# Side-chain swaps at the interface of a nanobody and a DUF5615 protein

The surface covered by the nanobody lay toward the C-terminal end of a DUF5615 domain-containing protein from unclassified Bacteroidota. It combined a helical patch bearing two tyrosines with a strand in which hydrophobic and basic side chains alternated. All structures were computed, and every verdict on binding was a prediction drawn from a modelled interface, with nothing measured.

Target sequence: MKFLIDVCLGVLIEKKLSESFNYDFKNIRDIDSQMEDTNILKIAYNEKRIIITSDKDFGELIFKNKMKHHGILLLKFDDLPFNNRVDAIINILKNYNKYLDNNFCVYHNNKLRIKKL

Starting nanobody, numbered sequentially along the chain: DVQLVESGGGSVQAGGSLRLSCAASGKTDDLIIMGWFRQAPGKEREGVAAGDRITGPTYYADSVKGRFTVSLDNAENTVYLQMNSLKPEDTALYYCAAMDYLGGPRLAPENYNYWGQGTQVTVSS

Folding the sequences together gives this model.
Amino acid sequence: MKFLIDVCLGVLIEKKLSESFNYDFKNIRDIDSQMEDTNILKIAYNEKRIIITSDKDFGELIFKNKMKHHGILLLKFDDLPFNNRVDAIINILKNYNKYLDNNFCVYHNNKLRIKKL
Amino acid sequence: DVQLVESGGGSVQAGGSLRLSCAASGKTDDLIIMGWFRQAPGKEREGVAAGDRITGPTYYADSVKGRFTVSLDNAENTVYLQMNSLKPEDTALYYCAAMDYLGGPRLAPENYNYWGQGTQVTVSS
């Protein structure tokens, strides 16, 4: 599985994910830490990567602006302690990875939802 | 909002078969799991069978494995329960239910947020 990690998740989460999985992770921070969301979507679409982000603005780009994607995991967990945020992402990528491909997924309050156009 | 409407219940002799249907309407695109539950008089509601609309797996209570089959028609937003080799202990009010999230066991009724009104199945000896 191939992922594109948005800068909003932070460097410590980027490191924890690369240590926990053999997936192909690409970090936006390593390309351009100030990249516009529309360009993040273009890179992810062209490279067939699932975007992992906490930026709610991706919802508008997908549902209002109809931009193409190969999967988006939107994490609404900013109210959680760091270790709980890490545990949530690891659990999703381990146990729910089959749901992420080509889907807009929202994680909030210990629940993973799939949103459709 | 999602509405679930069951049909296909009825009376049958032991060893017989019935097929239940449940049609979902409303905001059905967010549904991930659809399943069947039952409640006999004086007993708690229990999970029978469920199907995953996204990844395809099916789940069964041990008491119905090999006799019941859940199937999904995602184009029609419908879940079916084929009940074969029916026994008197299968007599219950059968409910359709749906879950629009992941985060718990598939046959636990407390994890389902949409419910039908139920259809009666009666199996006589």
């Amino acid at each position: 599985m191939k992922f594109l990690i948005d800068v909003c998740l932070g460097v410590l989460i980027e490191k924890k994910l690369s240590e926990s999985f053999n997936y192909d992770f690409k970090n936006i921070r390593d390309i351009d830490s100030q990249m516009e969301d529309t360009n993040i979507l273009k890179i992810a679409y062209n490279e067939k990567r699932i975007i992992i982000t906490s930026d709610k603005d991706f919802g508008e780009l997908i549902f209002k602006n109809k931009m193409k994607h190969h999967g988006i995991l939107l994490l609404k967990f900013d109210d959680l302690p760091f270790n709980n945020r890490v545990d949530a992402i690891i659990n999703i990528l381990k146990n729910y990875n089959k749901y992420l491909d080509n889907n807009f997924c929202v994680y909030h309050n210990n629940k993973l939802r799939i949103k459709k156009l | 909002d999602v509405q679930l409407v069951e049909s296909g219940g009825g009376s049958v002799q032991a060893g017989g078969s019935l097929r239940l249907s449940c049609a979902a309407s409303g905001k059905t695109d967010d549904l991930i799991i659809m399943g069947w539950f039952r409640q006999a008089p004086g007993k708690e509601r229990e999970g029978v069978a469920a199907g995953d609309r996204i990844t395809g797996p099916t789940y069964y209570a041990d008491s119905v494995k090999g006799r019941f089959t859940v199937s999904l028609d995602n184009a029609e937003n419908t879940v079916y329960l084929q009940m074969n080799s029916l026994k008197p202990e299968d007599t219950a009010l059968y409910y359709c239910a749906a879950m629009d999230y992941l985060g718990g066991p598939r046959l636990a009724p407390e994890n389902y947020n949409y419910w039908g009104q139920g259809t009666q199945v009666t199996v006589s000896s």

The target's helix presented Tyr96, Lys98 and Tyr99, and its strand ran from Lys111 to Lys115, followed by Lys116. Each mutant was made from the working design, the best nanobody up to that point, and compared with it.

## The target strand and neighbouring tyrosines

The first mutant carried Y101K and L102I in CDR3. Binder Tyr101 had rested against target Lys111 and Arg113, while Leu102 had nestled among target Tyr96, Tyr99 and Leu112, sharing a backbone hydrogen bond with the last. The mutant scored far below the starting design. It could not be placed reliably, but a lysine facing two basic residues may have been repelled.

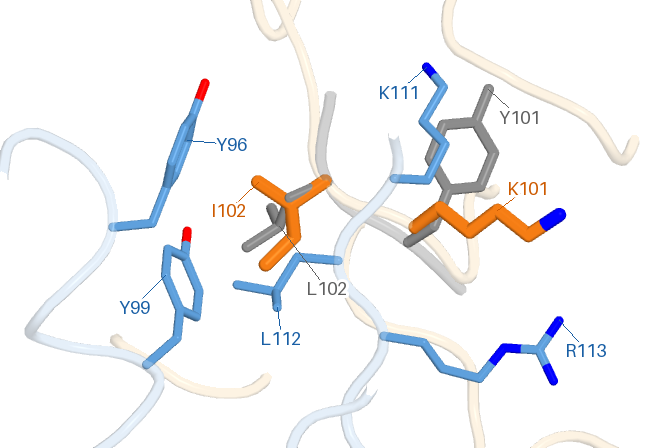
L102I and Y101K near target Tyr96, Tyr99, Lys111, Leu112 and Arg113, with old side chains gray, new ones orange and target residues blue. In every panel, a dashed line is a polar contact in that particular model; the text follows the consensus of the predictions, so the two can differ.

D29S shortened the CDR1 aspartate that touched target Lys116, and L102R replaced the leucine beside the two target tyrosines. Together they were predicted to diminish binding sharply. No dependable arrangement emerged; burying a charge among nonpolar groups was one likely cost.

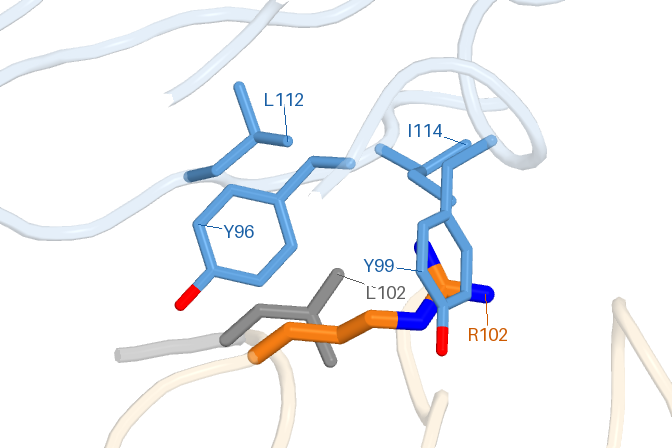
L102R, overlaid on the earlier pose, with target Tyr96, Tyr99, Leu112 and Ile114.

In CDR2, D52E added one methylene to the aspartate that lay against target Tyr99 and hydrogen-bonded to it. This swap alone underperformed severely in silico and left the binding mode unresolved. Because the charge was unchanged, the position appeared sensitive to length and geometry.

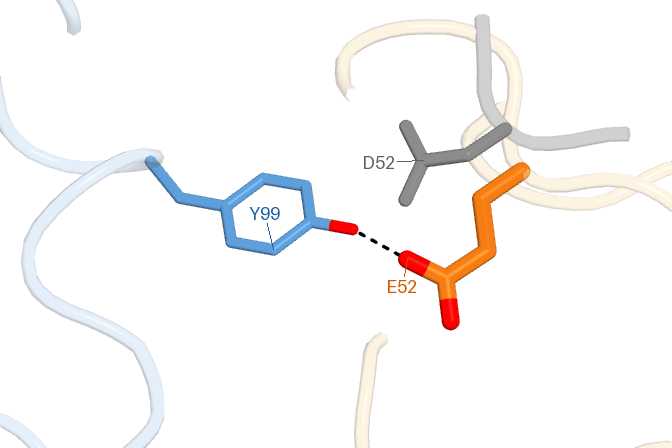
D52E beside target Tyr99.

The next mutant paired I32V, at the CDR1 contact with target Ile114, with L102P, at the residue whose backbone bonded to target Leu112. A large impairment of binding was predicted, without a trustworthy complex. Proline lacks an amide hydrogen and restricts the backbone, so it may have disrupted that pairing.

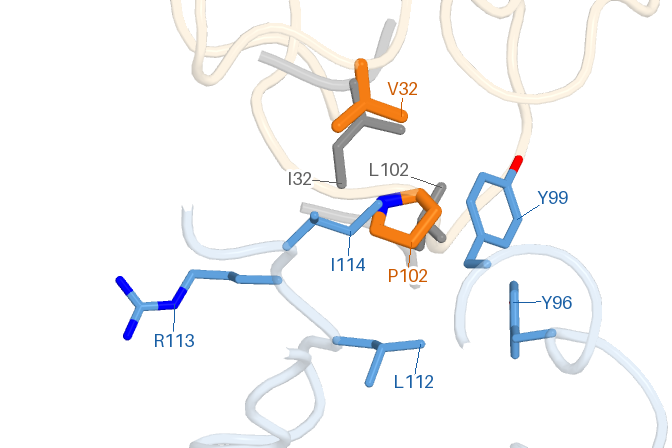
L102P and I32V with target Tyr96, Tyr99, Leu112 and Ile114.

I32G removed the side chain touching target Ile114, while D52F put a phenyl ring in place of the carboxylate bonded to target Tyr99. The pair scored far below the working design. Its placement was uncertain, and the loss of either interaction could have been responsible.

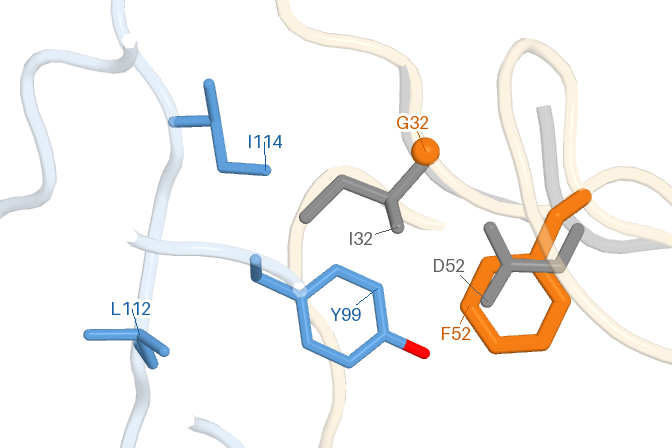
D52F and I32G, superimposed on the earlier pose, near target Tyr99, Leu112 and Ile114.

L102W enlarged the binder residue enclosed by target Tyr96, Tyr99 and Leu112. Predicted binding fell steeply, and no reliable fit was found. Hydrophobicity alone seemed insufficient here, perhaps because the indole was too bulky.

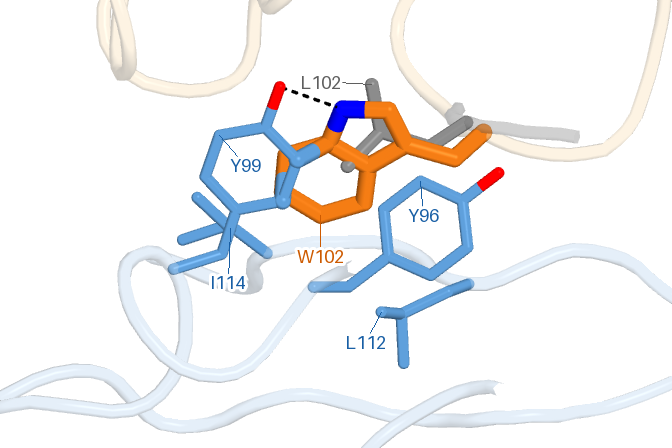
L102W among target Tyr96, Tyr99, Leu112 and Ile114.

Y101F took the hydroxyl from the ring lying on target Lys111 and Arg113, and G103Y added a ring where the binder had only grazed target Tyr96 and Asn110. This mutant underperformed in silico. With its position unsettled, the missing hydroxyl could not be separated from the added bulk or lost glycine flexibility.

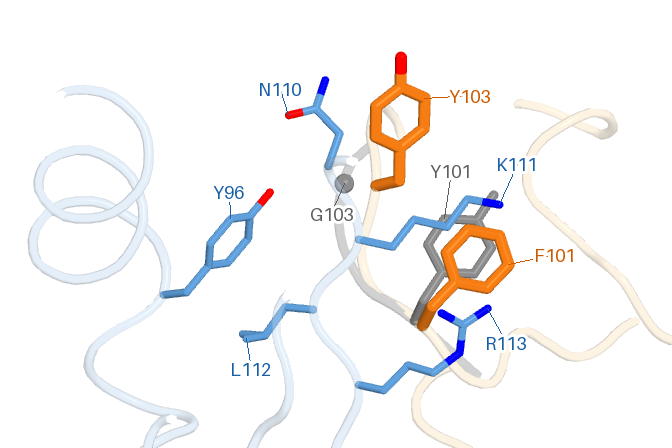
Y101F and G103Y near target Tyr96, Asn110, Lys111 and Arg113.

I32L moved the branch point of the side chain against target Ile114, and Y101H put a smaller ring at the contact with target Lys111 and Arg113. The swaps were predicted to impair binding greatly. No credible complex resulted, although histidine would plausibly cover less of those long basic side chains.

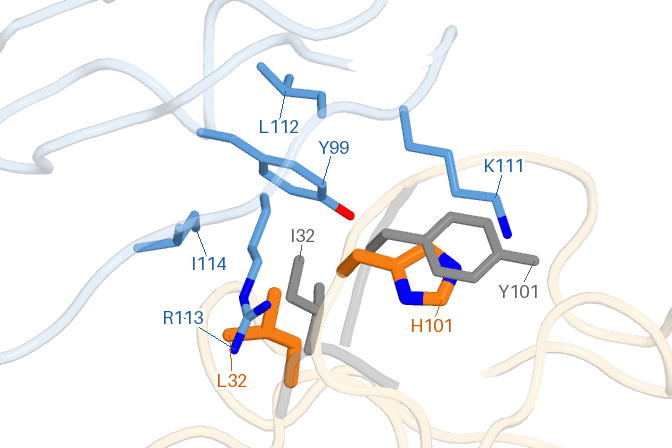
Y101H and I32L with target Lys111, Leu112, Arg113 and Ile114.

## The helical patch and flanking contacts

T55V exchanged a hydroxyl for a methyl group in CDR2, where threonine had touched target Lys98 and Tyr99 and hydrogen-bonded to the latter. The mutant scored above the starting design and became the working design. Valine kept both contacts without the hydrogen bond, suggesting that nonpolar packing against the ring and the lysine's hydrocarbon stem mattered more.

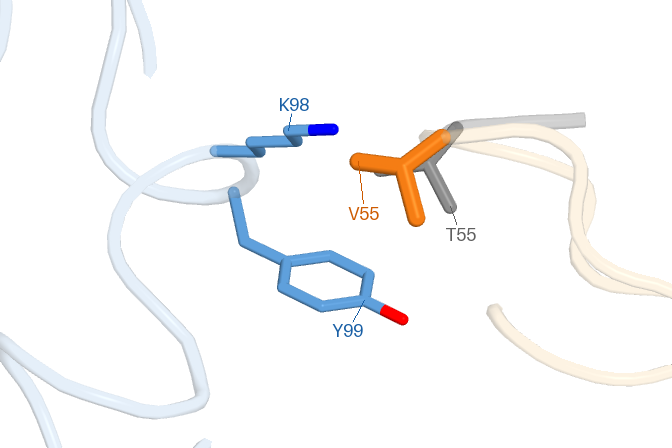
T55V beside target Lys98 and Tyr99.

On this background, D52K reversed the charge next to target Tyr99, and Y101I removed the ring from target Lys111 and Arg113. The combination underperformed heavily in silico. Its contacts could not be assigned, but the result fitted a need for the short acid, the aromatic ring, or both.

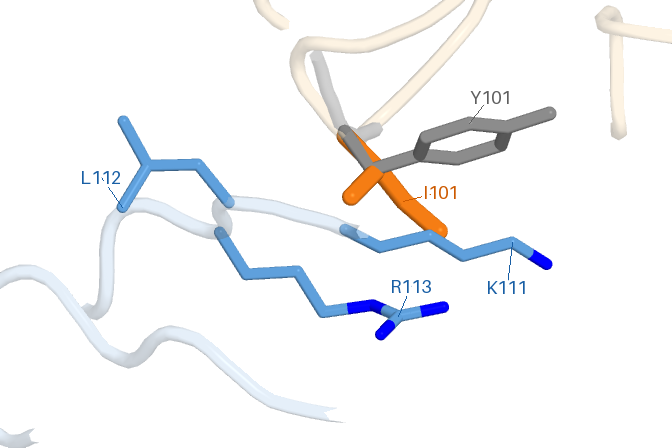
Y101I, overlaid on the earlier pose, with target Lys111, Leu112 and Arg113.

D30N neutralized a CDR1 residue that had brushed target Ile114, Lys115 and Lys116, while V55I extended the side chain on target Lys98 and Tyr99. The pair was predicted to improve binding, and both swaps were carried forward. Binder Asn30 remained peripheral and Ile55 kept the same partners. Fuller packing on the helix was a plausible cause, though neither swap was tested alone.

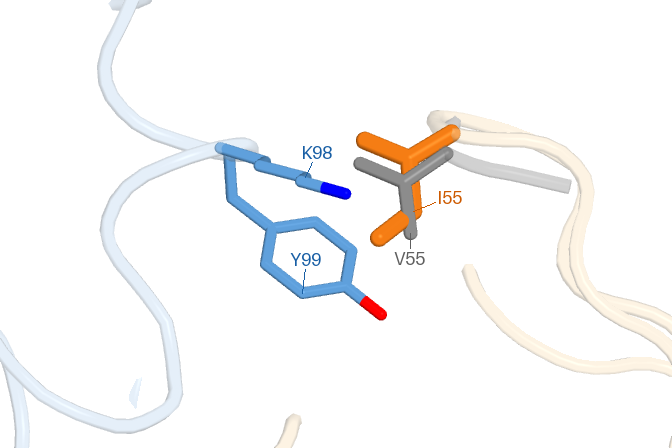
V55I next to target Lys98 and Tyr99.

I55R then introduced a long, charged side chain at that contact with target Lys98 and Tyr99. It scored far below the working design. Arginine still touched both residues and added a hydrogen bond to the Lys98 backbone, so the contacts alone did not explain the drop. Desolvating a positive charge beside a lysine may have outweighed the new bond.

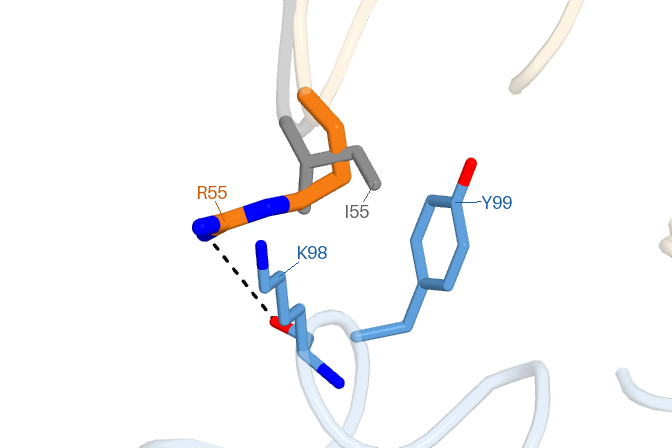
I55R with target Lys98 and Tyr99.

N30T altered the binder's glancing contact with target Ile114 and Lys116, and L102K replaced the leucine held by target Tyr96, Tyr99 and Leu112. Binding was predicted to diminish greatly, with no well-defined complex. As with arginine, a charge probably suited the leucine's site poorly.

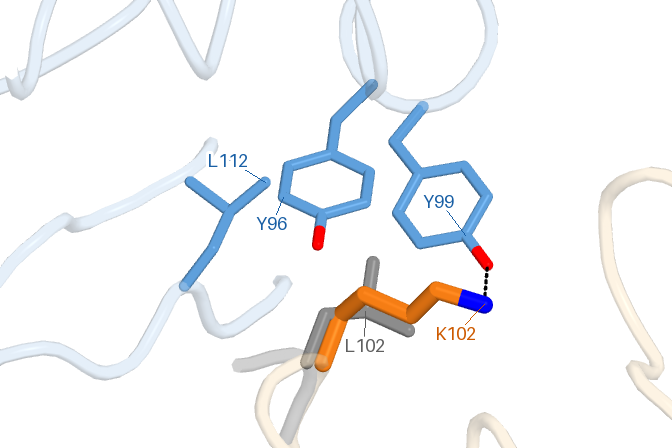
L102K near target Tyr96, Tyr99 and Leu112.

## From the tyrosines to the C-terminal lysines

D29S, at the contact with target Lys116, was next combined with I54P, at a CDR2 residue bridging target Tyr99 and Ile114. The mutant underperformed by a wide margin in silico and could not be positioned reliably. Proline may have distorted the loop, although a cost from D29S was not excluded.

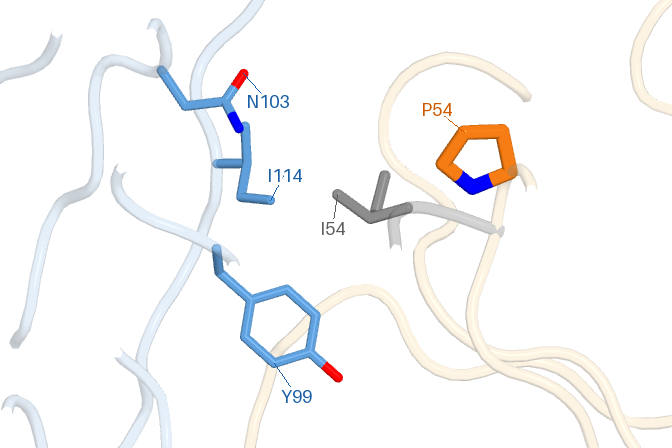
I54P, superimposed on the earlier pose, with target Tyr99, Asn103 and Ile114.

N30E placed a longer, acidic side chain where asparagine had skimmed target Ile114 and Lys116, and I54Y made the bridge between target Tyr99 and Ile114 aromatic. These swaps were predicted to boost binding and entered the working design. Binder Glu30 lay against target Lys115 and Lys116, forming a salt bridge with the former and a hydrogen bond to the latter's backbone. Tyr54 kept both of the isoleucine's partners, and binder Asp100 regained the salt bridge to target Arg113 seen at the start. Glutamate's reach and the broader ring could each have helped.

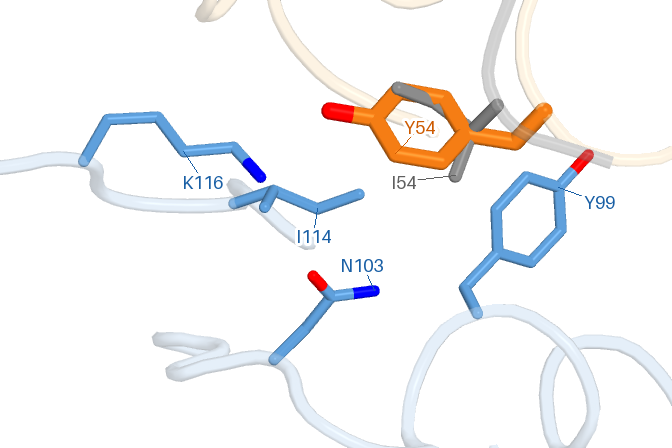
I54Y among target Tyr99, Asn103, Ile114 and Lys116.

Y54F removed the hydroxyl from the ring on target Tyr99 and Ile114, while G103W replaced the glycine lightly touching target Tyr96 and Asn110. The result scored below the working design. Binder Phe54 additionally reached target Lys116, Trp103 met target Asn91, Ile92, Tyr96, Tyr107 and Asn110, and the binder's Gly104 backbone hydrogen-bonded to Tyr96. These added contacts did not account for the decline, which may have reflected CDR3 strain or the lost hydroxyl.

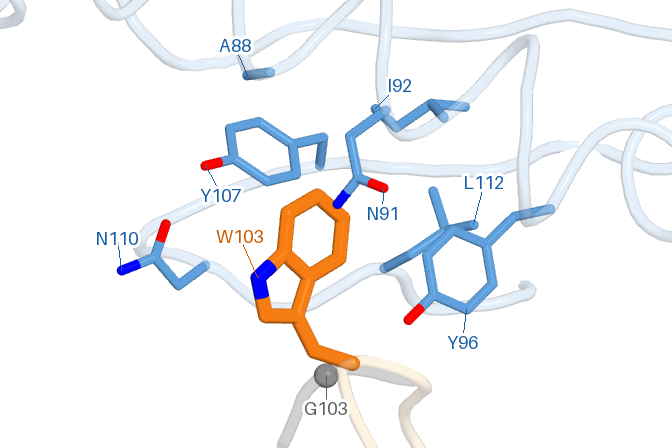
G103W near target Asn91, Ile92, Tyr96, Tyr107 and Asn110.

D52Y substituted a phenol for the carboxylate hydrogen-bonded to target Tyr99. A severe loss of binding was predicted, and the complex was poorly defined. The hydroxyl, carried on a much larger side chain, apparently could not stand in for aspartate.

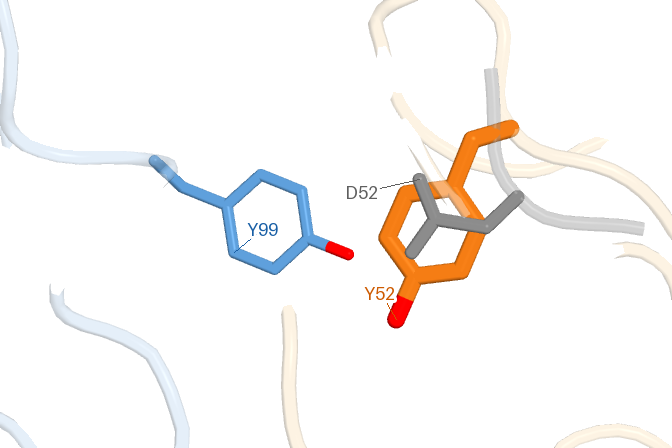
D52Y beside target Tyr99.

D52L made that same partner of target Tyr99 nonpolar, and Y54V shrank the residue spanning target Tyr99 and Ile114. This mutant scored far below the working design. Binder Leu52 made only marginal contact with the target tyrosines, Val54 no longer reached Ile114, and Glu30 lost its salt bridge to target Lys115. New contacts from binder Ile32 to target Tyr99, and from binder Ile55 and Arg106 to target Tyr96, suggested a shifted interface that did not compensate.

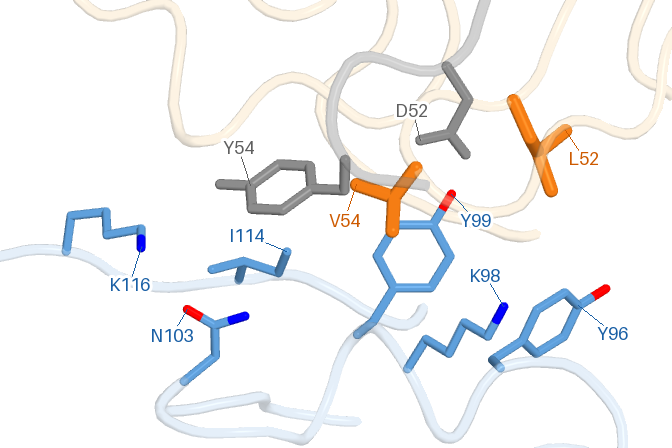
Y54V and D52L with target Tyr96, Lys98, Tyr99, Ile114 and Lys116.

## The interface as a whole

The best design carried D30E, I54Y and T55I relative to the starting nanobody and far outperformed it in silico. Confidence in its modelled interface was moderate.

Final sequence: DVQLVESGGGSVQAGGSLRLSCAASGKTDELIIMGWFRQAPGKEREGVAAGDRYIGPTYYADSVKGRFTVSLDNAENTVYLQMNSLKPEDTALYYCAAMDYLGGPRLAPENYNYWGQGTQVTVSS

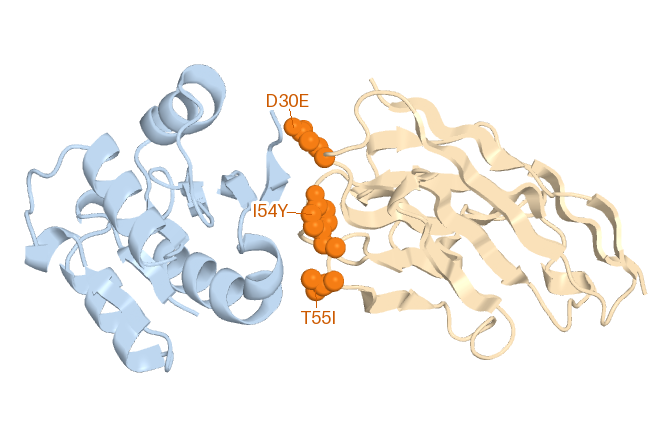
The final complex, with the target pale blue, the binder pale orange and the side chains changed by D30E, I54Y and T55I as orange spheres.

The predictions favored a binder organized around target Tyr99 and the adjacent strand. Binder Asp52 supplied a short hydrogen-bonding partner for that tyrosine, and Leu102 supplied a medium-sized hydrophobic side chain and backbone pairing with target Leu112. Every mutant altering either position scored far lower. Position 55 favored a branched nonpolar residue, while binder Tyr54 and Ile32 covered target Ile114.

The target's basic residues were met by binder Asp29, Glu30 and Asp100 and by the ring of Tyr101. Support for these choices, as for Tyr54 and Ile32, was less direct, since Asp100 was never varied and the others changed only in pairs. The predictions argued against positive charge at position 55, a longer side chain at 52 and extra bulk at 102. Paired swaps also cautioned against basic residues at 52, 101 or 102, proline at 54 or 102, and large aromatics in place of Gly103.